Side-chain replacements in a minibinder against a bacterial HTH protein

The target is a bacterial HTH cro/C1-type domain-containing protein.

Target sequence: MEKKRLHPVHPGEVLLEEFLKPMGFSQNRVAFNIGVPPRRINESVFQKRRITADTALRLARFFGTSPEFWLGLQAQYDLDVTSDELGERLEREVKEYTKIV

Starting binder sequence: HKRRPPASKSTTKKVIKAGFKVIIEGNEEIEKSDNFSKAYNKARKKLLKEIEKLSKKYNVDEEYVQNYFLGILDLIVLGQ

Folding the sequences together gives this model.
Amino acid sequence: MEKKRLHPVHPGEVLLEEFLKPMGFSQNRVAFNIGVPPRRINESVFQKRRITADTALRLARFFGTSPEFWLGLQAQYDLDVTSDELGERLEREVKEYTKIV
Amino acid sequence: HKRRPPASKSTTKKVIKAGFKVIIEGNEEIEKSDNFSKAYNKARKKLLKEIEKLSKKYNVDEEYVQNYFLGILDLIVLGQ
Repeated sequence: MEKKRLHPVHPGEVLLEEFLKPMGFSQNRVAFNIGVPPRRINESVFQKRRITADTALRLARFFGTSPEFWLGLQAQYDLDVTSDELGERLEREVKEYTKIV
Repeated sequence: HKRRPPASKSTTKKVIKAGFKVIIEGNEEIEKSDNFSKAYNKARKKLLKEIEKLSKKYNVDEEYVQNYFLGILDLIVLGQ
């Protein structure tokens, strides 16, 4: 049976589904508490905005995570999306150093 | 060679929610413990067991899901 990979997971989805919803926090409440416009949180949740270092530091302080947690999720998302876009092209265009003959 | 198809967004959300629940519970046990190594190894085993269950239930690539969640466990446990 063919196994599937996960759909790329944007850090805004993690914020909404794993932090805001379980804690009962509105997007407005989070925005007020971390000192950003509500639109920044809304756009992150709807996956229209990257989580920057500024936002990561603010979220980390508020939720008690590391900033690297949020930036790591963003990096993982970027790799997943880019890997999907490249498909087989990466292997075709770039050979492994140890396999150059 | 075809790339593996992605699971649906709905399936992905279910897998993510289940994995985070186990990670958060494990981190809480690590924070209460006076033996970090033992508590961490216990949390890691519970997470790997849940990932095996999720992989079978949702037909998702176990290795991919392991790499994803083990990275998150370490970011949460070591980043605090």

Nothing here is measured in the laboratory; every structure and binding outcome is a computed prediction.

Problem: The starting design is the current lead until a mutant beats it. Its Tyr68, in helix 3, rests against target Gln76. Would Tyr68 to Met make the binder better?

Solution: Probably not; it looks worse. The mutant cannot be placed reliably on the target, which suggests that a flexible chain is a poor substitute for the ring.

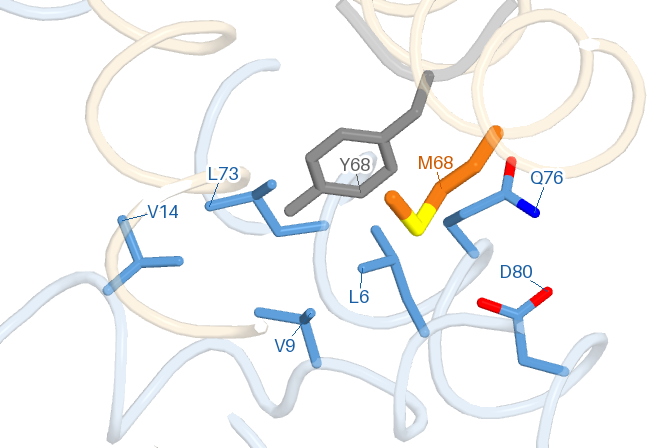
Tyr68 to Met near target Leu6, Gln76 and Asp80, with the old side chain gray, the new one orange and target residues blue. Only one of the repeated predictions is pictured each time, with dashes for its possible hydrogen bonds; the text counts only contacts that most of the models share.

Problem: Lys2, in the binder's opening loop, grazes target Glu88. Is predicted binding lower or higher after Lys2 to Ser?

Solution: Neither; essentially the same. Serine finds no lasting partner, so the lysine's faint contact probably matters little.

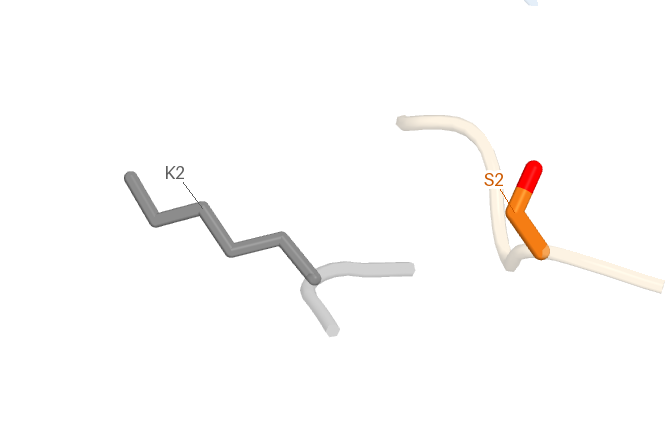
Lys2 to Ser, with no target residue near enough to show.

Problem: Binder Lys13, in helix 1, lies against target Glu13 and forms a salt bridge with target Glu17. Does Lys13 to Val impair binding?

Solution: Yes, predicted binding is impaired, and the binding mode becomes uncertain. Short, uncharged valine probably suits this acidic patch poorly.

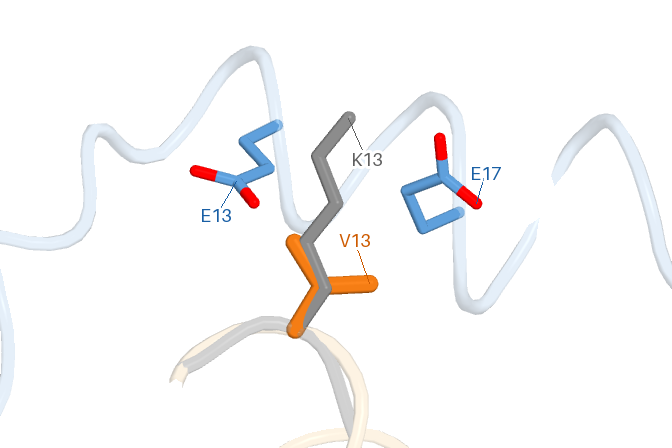
Lys13 to Val, overlaid on the current lead's pose beside target Glu13 and Glu17.

Problem: Pro6, in the binder's opening loop, leans on target Arg5. Would Pro6 to Glu make the binder better?

Solution: Probably not; it looks unchanged. Glutamate forms a salt bridge with target Arg5 and touches target His7. Repulsion from target Asp84 and the loss of neighboring hydrogen bonds may cancel the benefit.

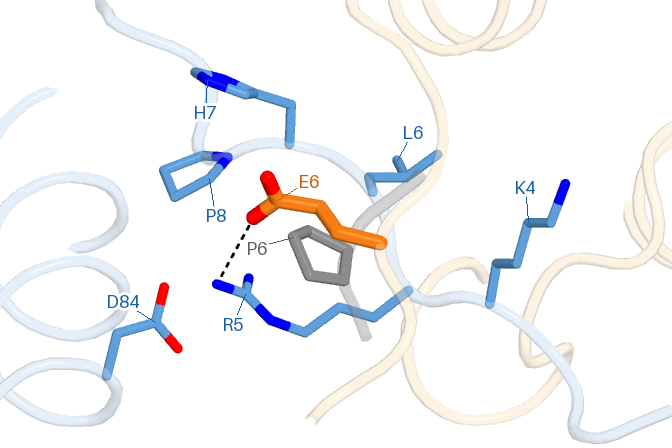
Pro6 to Glu near target Arg5, His7 and Asp84.

Problem: Return to binder Tyr68 and its contact with target Gln76. Is predicted binding lower or higher after Tyr68 to Thr?

Solution: Lower, and no dependable complex emerges. Threonine offers a hydroxyl and methionine a nonpolar chain, yet both fall short, which points to the aromatic ring as the useful feature.

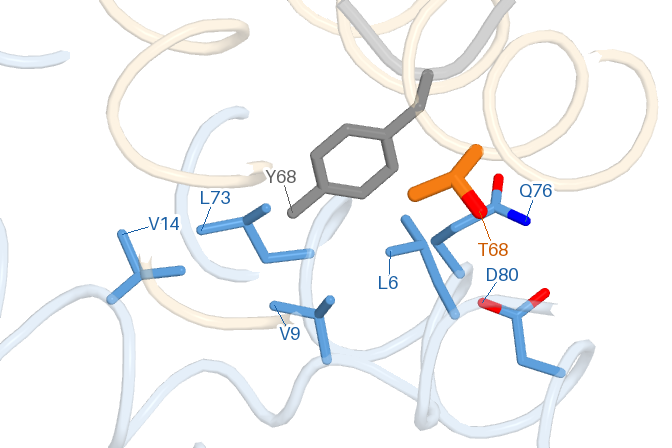
Tyr68 to Thr near target Leu6, Gln76 and Asp80.

Problem: Binder Ile16, in helix 1, sits against target Val9. Does Ile16 to His impair binding?

Solution: Yes, binding is predicted to suffer. The mutant has no well-defined position on the target. A polar ring is probably a poor partner for valine's hydrocarbon surface.

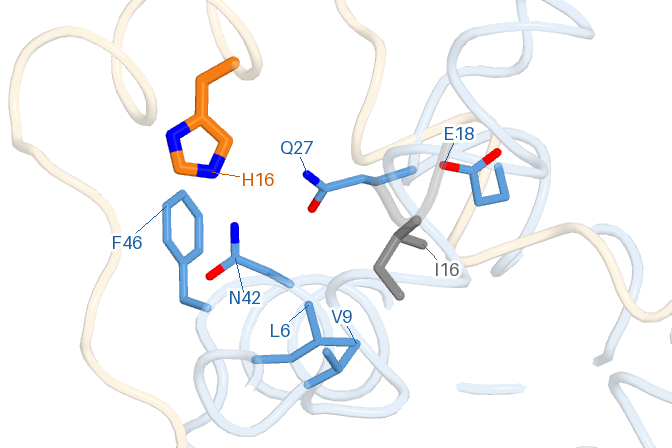
Ile16 to His, overlaid on the current lead's pose near target Leu6, Val9 and Glu18.

Problem: Leu78, in the binder's closing loop, has no consistent partner on the target. Would Leu78 to Lys make the binder better?

Solution: Probably, yes, and this mutant becomes the current lead. Lysine brushes target Ser66 and Glu68. Binder Leu75 gains a backbone hydrogen bond to target Ser66, while binder Arg3 loses its bond to target Ser83. Positive charge near the glutamate may explain the gain.

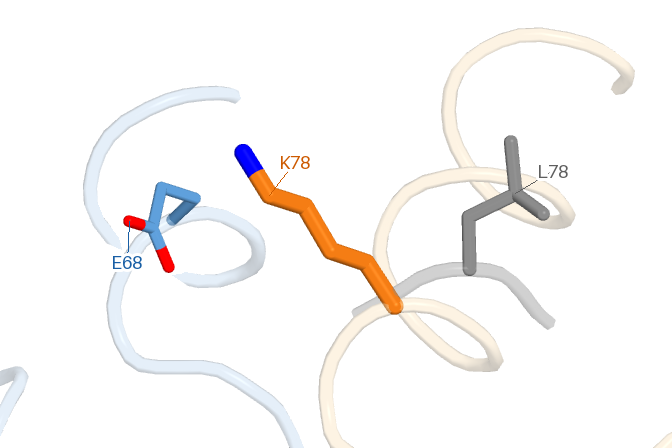
Leu78 to Lys beside target Glu68.

Problem: Consider binder Ile16 again, resting on target Val9. Is predicted binding lower or higher after Ile16 to Lys?

Solution: Far lower, with no trustworthy bound structure. Burying a charge is costly, and together with the histidine result this suggests that the position needs a nonpolar side chain.

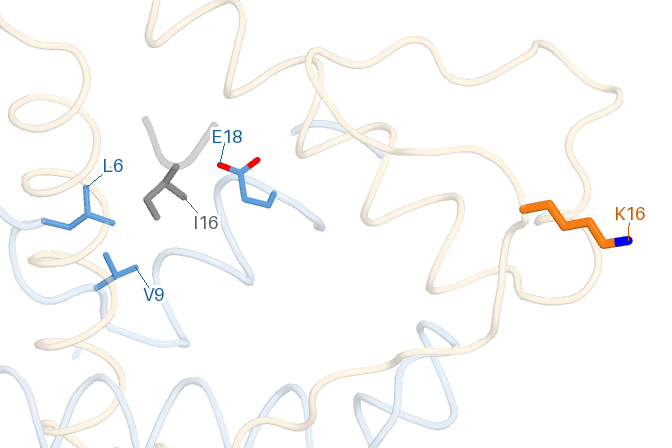
Ile16 to Lys, overlaid on the current lead's pose near target Leu6, Val9 and Glu18.

Problem: Arg4, in the binder's opening loop, hydrogen bonds through its backbone to target Arg5. Does Arg4 to Trp impair binding?

Solution: No; predicted binding is left intact. The bond survives and tryptophan spreads over target Lys3, Lys4 and Arg5, but the added contact brings no clear benefit.

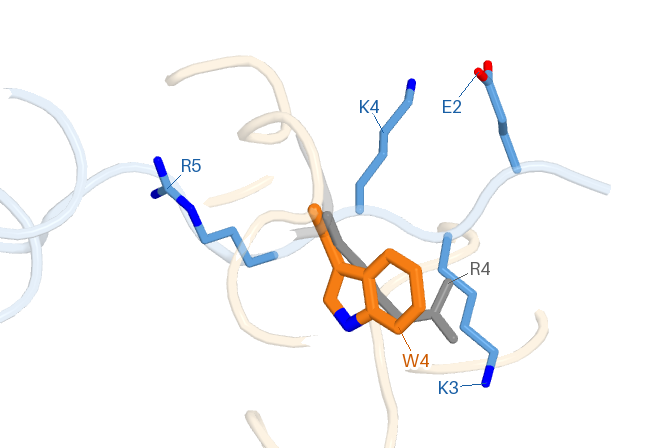
Arg4 to Trp alongside target Lys3, Lys4 and Arg5.

Problem: The current lead's Lys78 lightly touches target Ser66 and Glu68. Would Lys78 to Arg make the binder better?

Solution: Probably not; it looks unchanged, so lysine stays. Arginine skims only target Ser66, suggesting that charge matters more here than a precise contact.

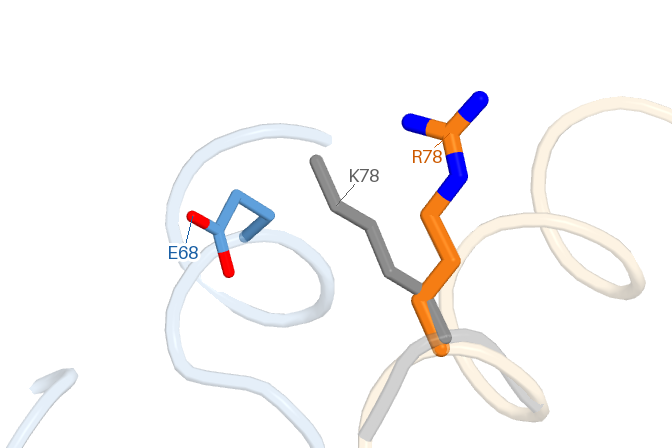
Lys78 to Arg beside target Glu68.

Problem: Binder Arg4 still holds target Arg5 through a backbone hydrogen bond. Is predicted binding lower or higher after Arg4 to Gly?

Solution: Neither; essentially the same. Glycine makes the same bond, so the side chain appears dispensable.

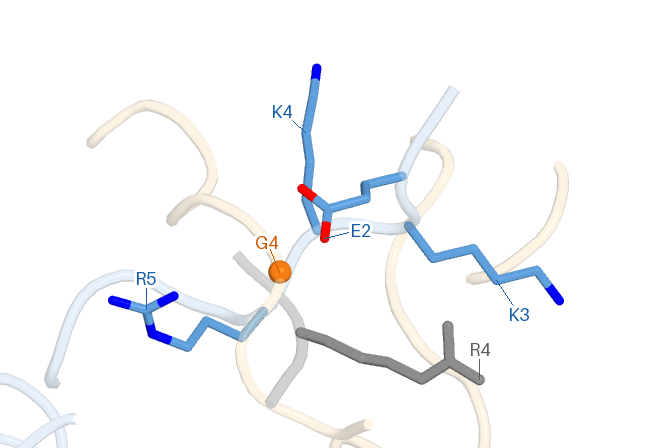
Arg4 to Gly alongside target Lys3, Lys4 and Arg5.

Problem: Binder Phe20, in helix 1, nestles among target Val14, Glu18 and Phe69. Does Phe20 to Trp impair binding?

Solution: Yes, modelled binding is impaired. Tryptophan keeps those partners and adds target Phe19, but binder Leu75 loses its backbone bond to target Ser66. The larger ring may nudge the neighboring interface out of position.

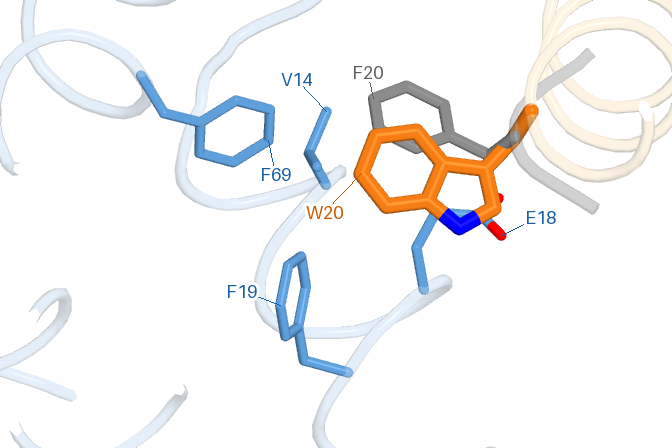
Phe20 to Trp among target Val14, Glu18, Phe19 and Phe69.

Problem: Back in the opening loop, binder Pro6 touches target Arg5. Would Pro6 to Thr make the binder better?

Solution: Probably not; it looks unchanged. Threonine meets target His7 instead. Packing around target Lys4 increases while binder Arg4 loses its backbone bond, so gains and losses may balance.

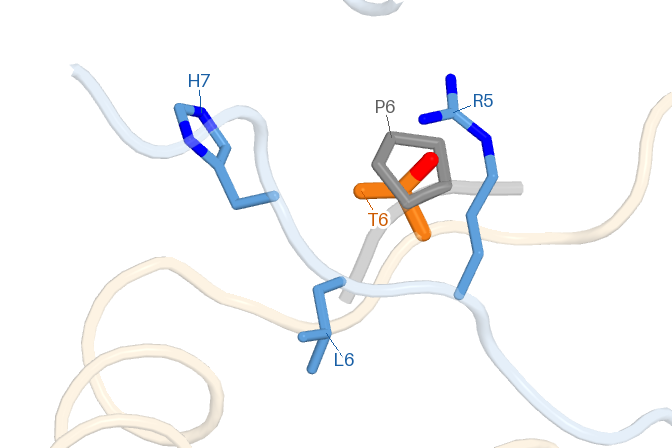
Pro6 to Thr near target Arg5, Leu6 and His7.

Problem: Binder Ile72, in helix 3, contacts target Phe69 and Leu73. Is predicted binding lower or higher after Ile72 to Phe?

Solution: Much higher, and Phe72 joins Lys78 in the current lead. The ring keeps both partners and also covers target Gly72 and Gln76. Glycine's lack of a side chain probably leaves a hollow that the ring fills. This apparently outweighs the polar bonds lost by binder Lys17 and Tyr64.

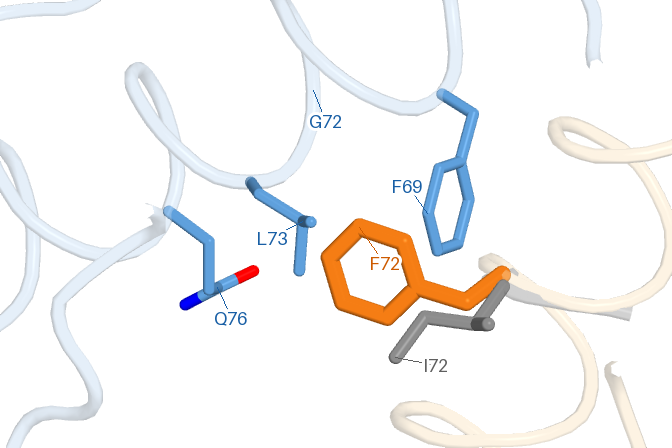
Ile72 to Phe against target Phe69, Gly72, Leu73 and Gln76.

Problem: Binder Asp61, in the loop before helix 3, pairs backbone to backbone with target Lys4. Does Asp61 to Tyr impair binding?

Solution: Yes, computed binding is impaired. Tyrosine keeps the pairing and touches target Lys3, but several contacts disappear, including the hydrogen bond from binder Tyr64 to the backbone of target Leu6. A small acidic residue may suit this basic stretch better.

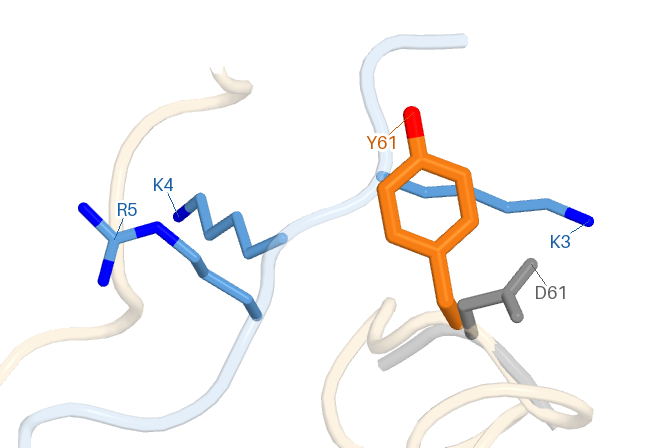
Asp61 to Tyr beside target Lys3, Lys4 and Arg5.

Problem: Pro5, in the binder's opening loop, rests on target Glu2 and shares a backbone hydrogen bond with target Arg5. Would Pro5 to Asp make the binder better?

Solution: Probably not; it looks unchanged. Aspartate gives up the packing but keeps the bond, which is likely the more important interaction.

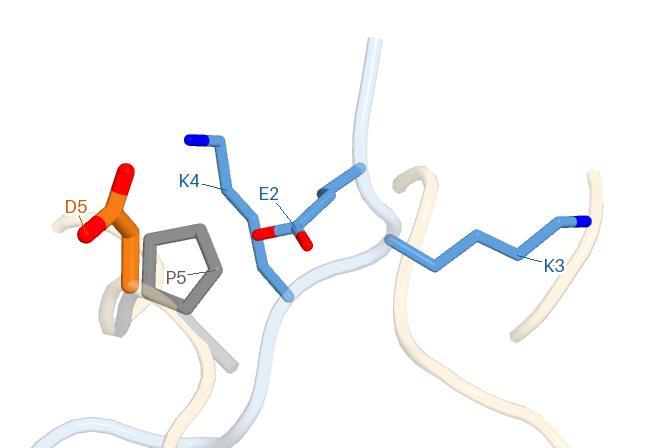
Pro5 to Asp near target Glu2, Lys3 and Lys4.

Problem: Besides its backbone bond, binder Arg4 now lies against target Lys4 and Arg5. Is predicted binding lower or higher after Arg4 to Ser?

Solution: Neither; essentially the same. Serine lets go of target Lys4 but retains both interactions with target Arg5. As with tryptophan and glycine, side-chain identity seems to count for little.

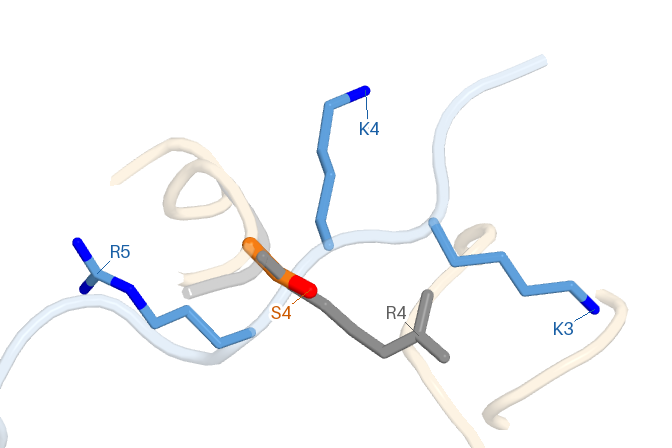
Arg4 to Ser alongside target Lys3, Lys4 and Arg5.

Problem: Binder Thr12, in helix 1, fits against target Leu6 and His7 and hydrogen bonds to the histidine's backbone. Does Thr12 to Phe impair binding?

Solution: Yes, predicted binding is severely impaired. Phenylalanine also reaches target Val9 but cannot make the hydrogen bond, and binder Arg3 and Lys9 lose contacts. The missing hydroxyl, the added bulk or both may be responsible.

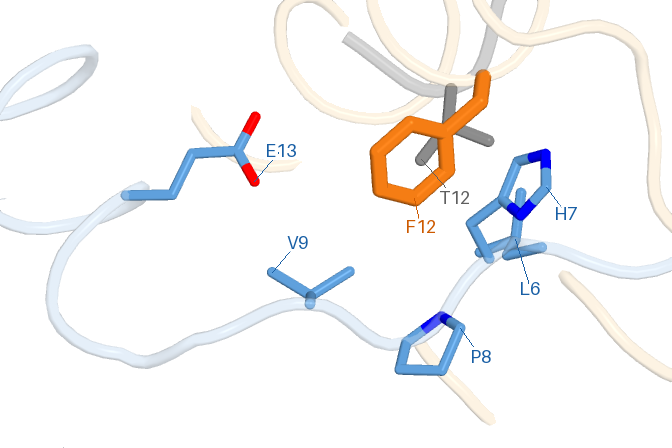
Thr12 to Phe near target Leu6, His7 and Val9.

Problem: Binder Glu31, in helix 1, sits against target Gly64. Would Glu31 to Arg make the binder better?

Solution: Probably, yes, and the replacement is kept. Arginine retains the contact and hydrogen bonds to the glycine's backbone, probably by donating to a carbonyl, which charged glutamate cannot do. Binder Lys17 also regains its salt bridge with target Glu18, and binder Lys78 shifts from target Thr65 to Glu68.

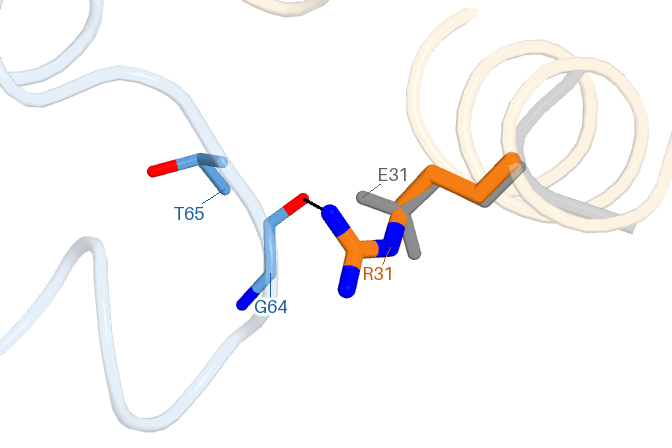
Glu31 to Arg beside target Gly64 and Thr65.

The best design of the series combines Leu78 to Lys, Ile72 to Phe and Glu31 to Arg, and is predicted to bind far better than the starting design.

Final binder sequence: HKRRPPASKSTTKKVIKAGFKVIIEGNEEIRKSDNFSKAYNKARKKLLKEIEKLSKKYNVDEEYVQNYFLGFLDLIVKGQ

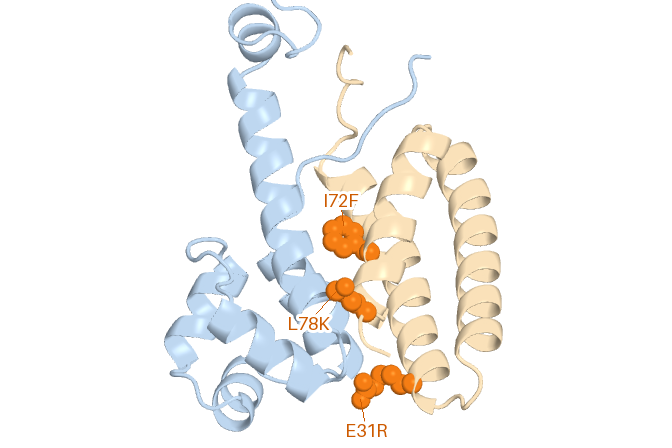
The final complex, with the target pale blue, the binder pale orange and side chains that differ from the start as orange spheres.

So what does this target want? The predictions favor a closely fitted, largely nonpolar center: binder Ile16 against target Leu6 and Val9, binder Phe20 against target Phe69, binder Tyr68 against target Gln76, and binder Phe72 across target Gly72. Next to it they favor a small hydrogen-bonding residue, threonine, at binder position 12.

Around the edge they favor positive side chains at binder positions 13 and 78, near target glutamates, and at 31, by the backbone of target Gly64. The target's basic opening segment is held largely through backbone bonds. Binder positions 2, 4, 5 and 6 tolerate the replacements tried, while position 61 does better with aspartate than tyrosine.

In the binder, the predictions argue against polar or charged residues at 16, removing the ring at 68, losing the lysine at 13, and extra bulk at 12 or 20. A larger side chain seems to help only where the target leaves room for it.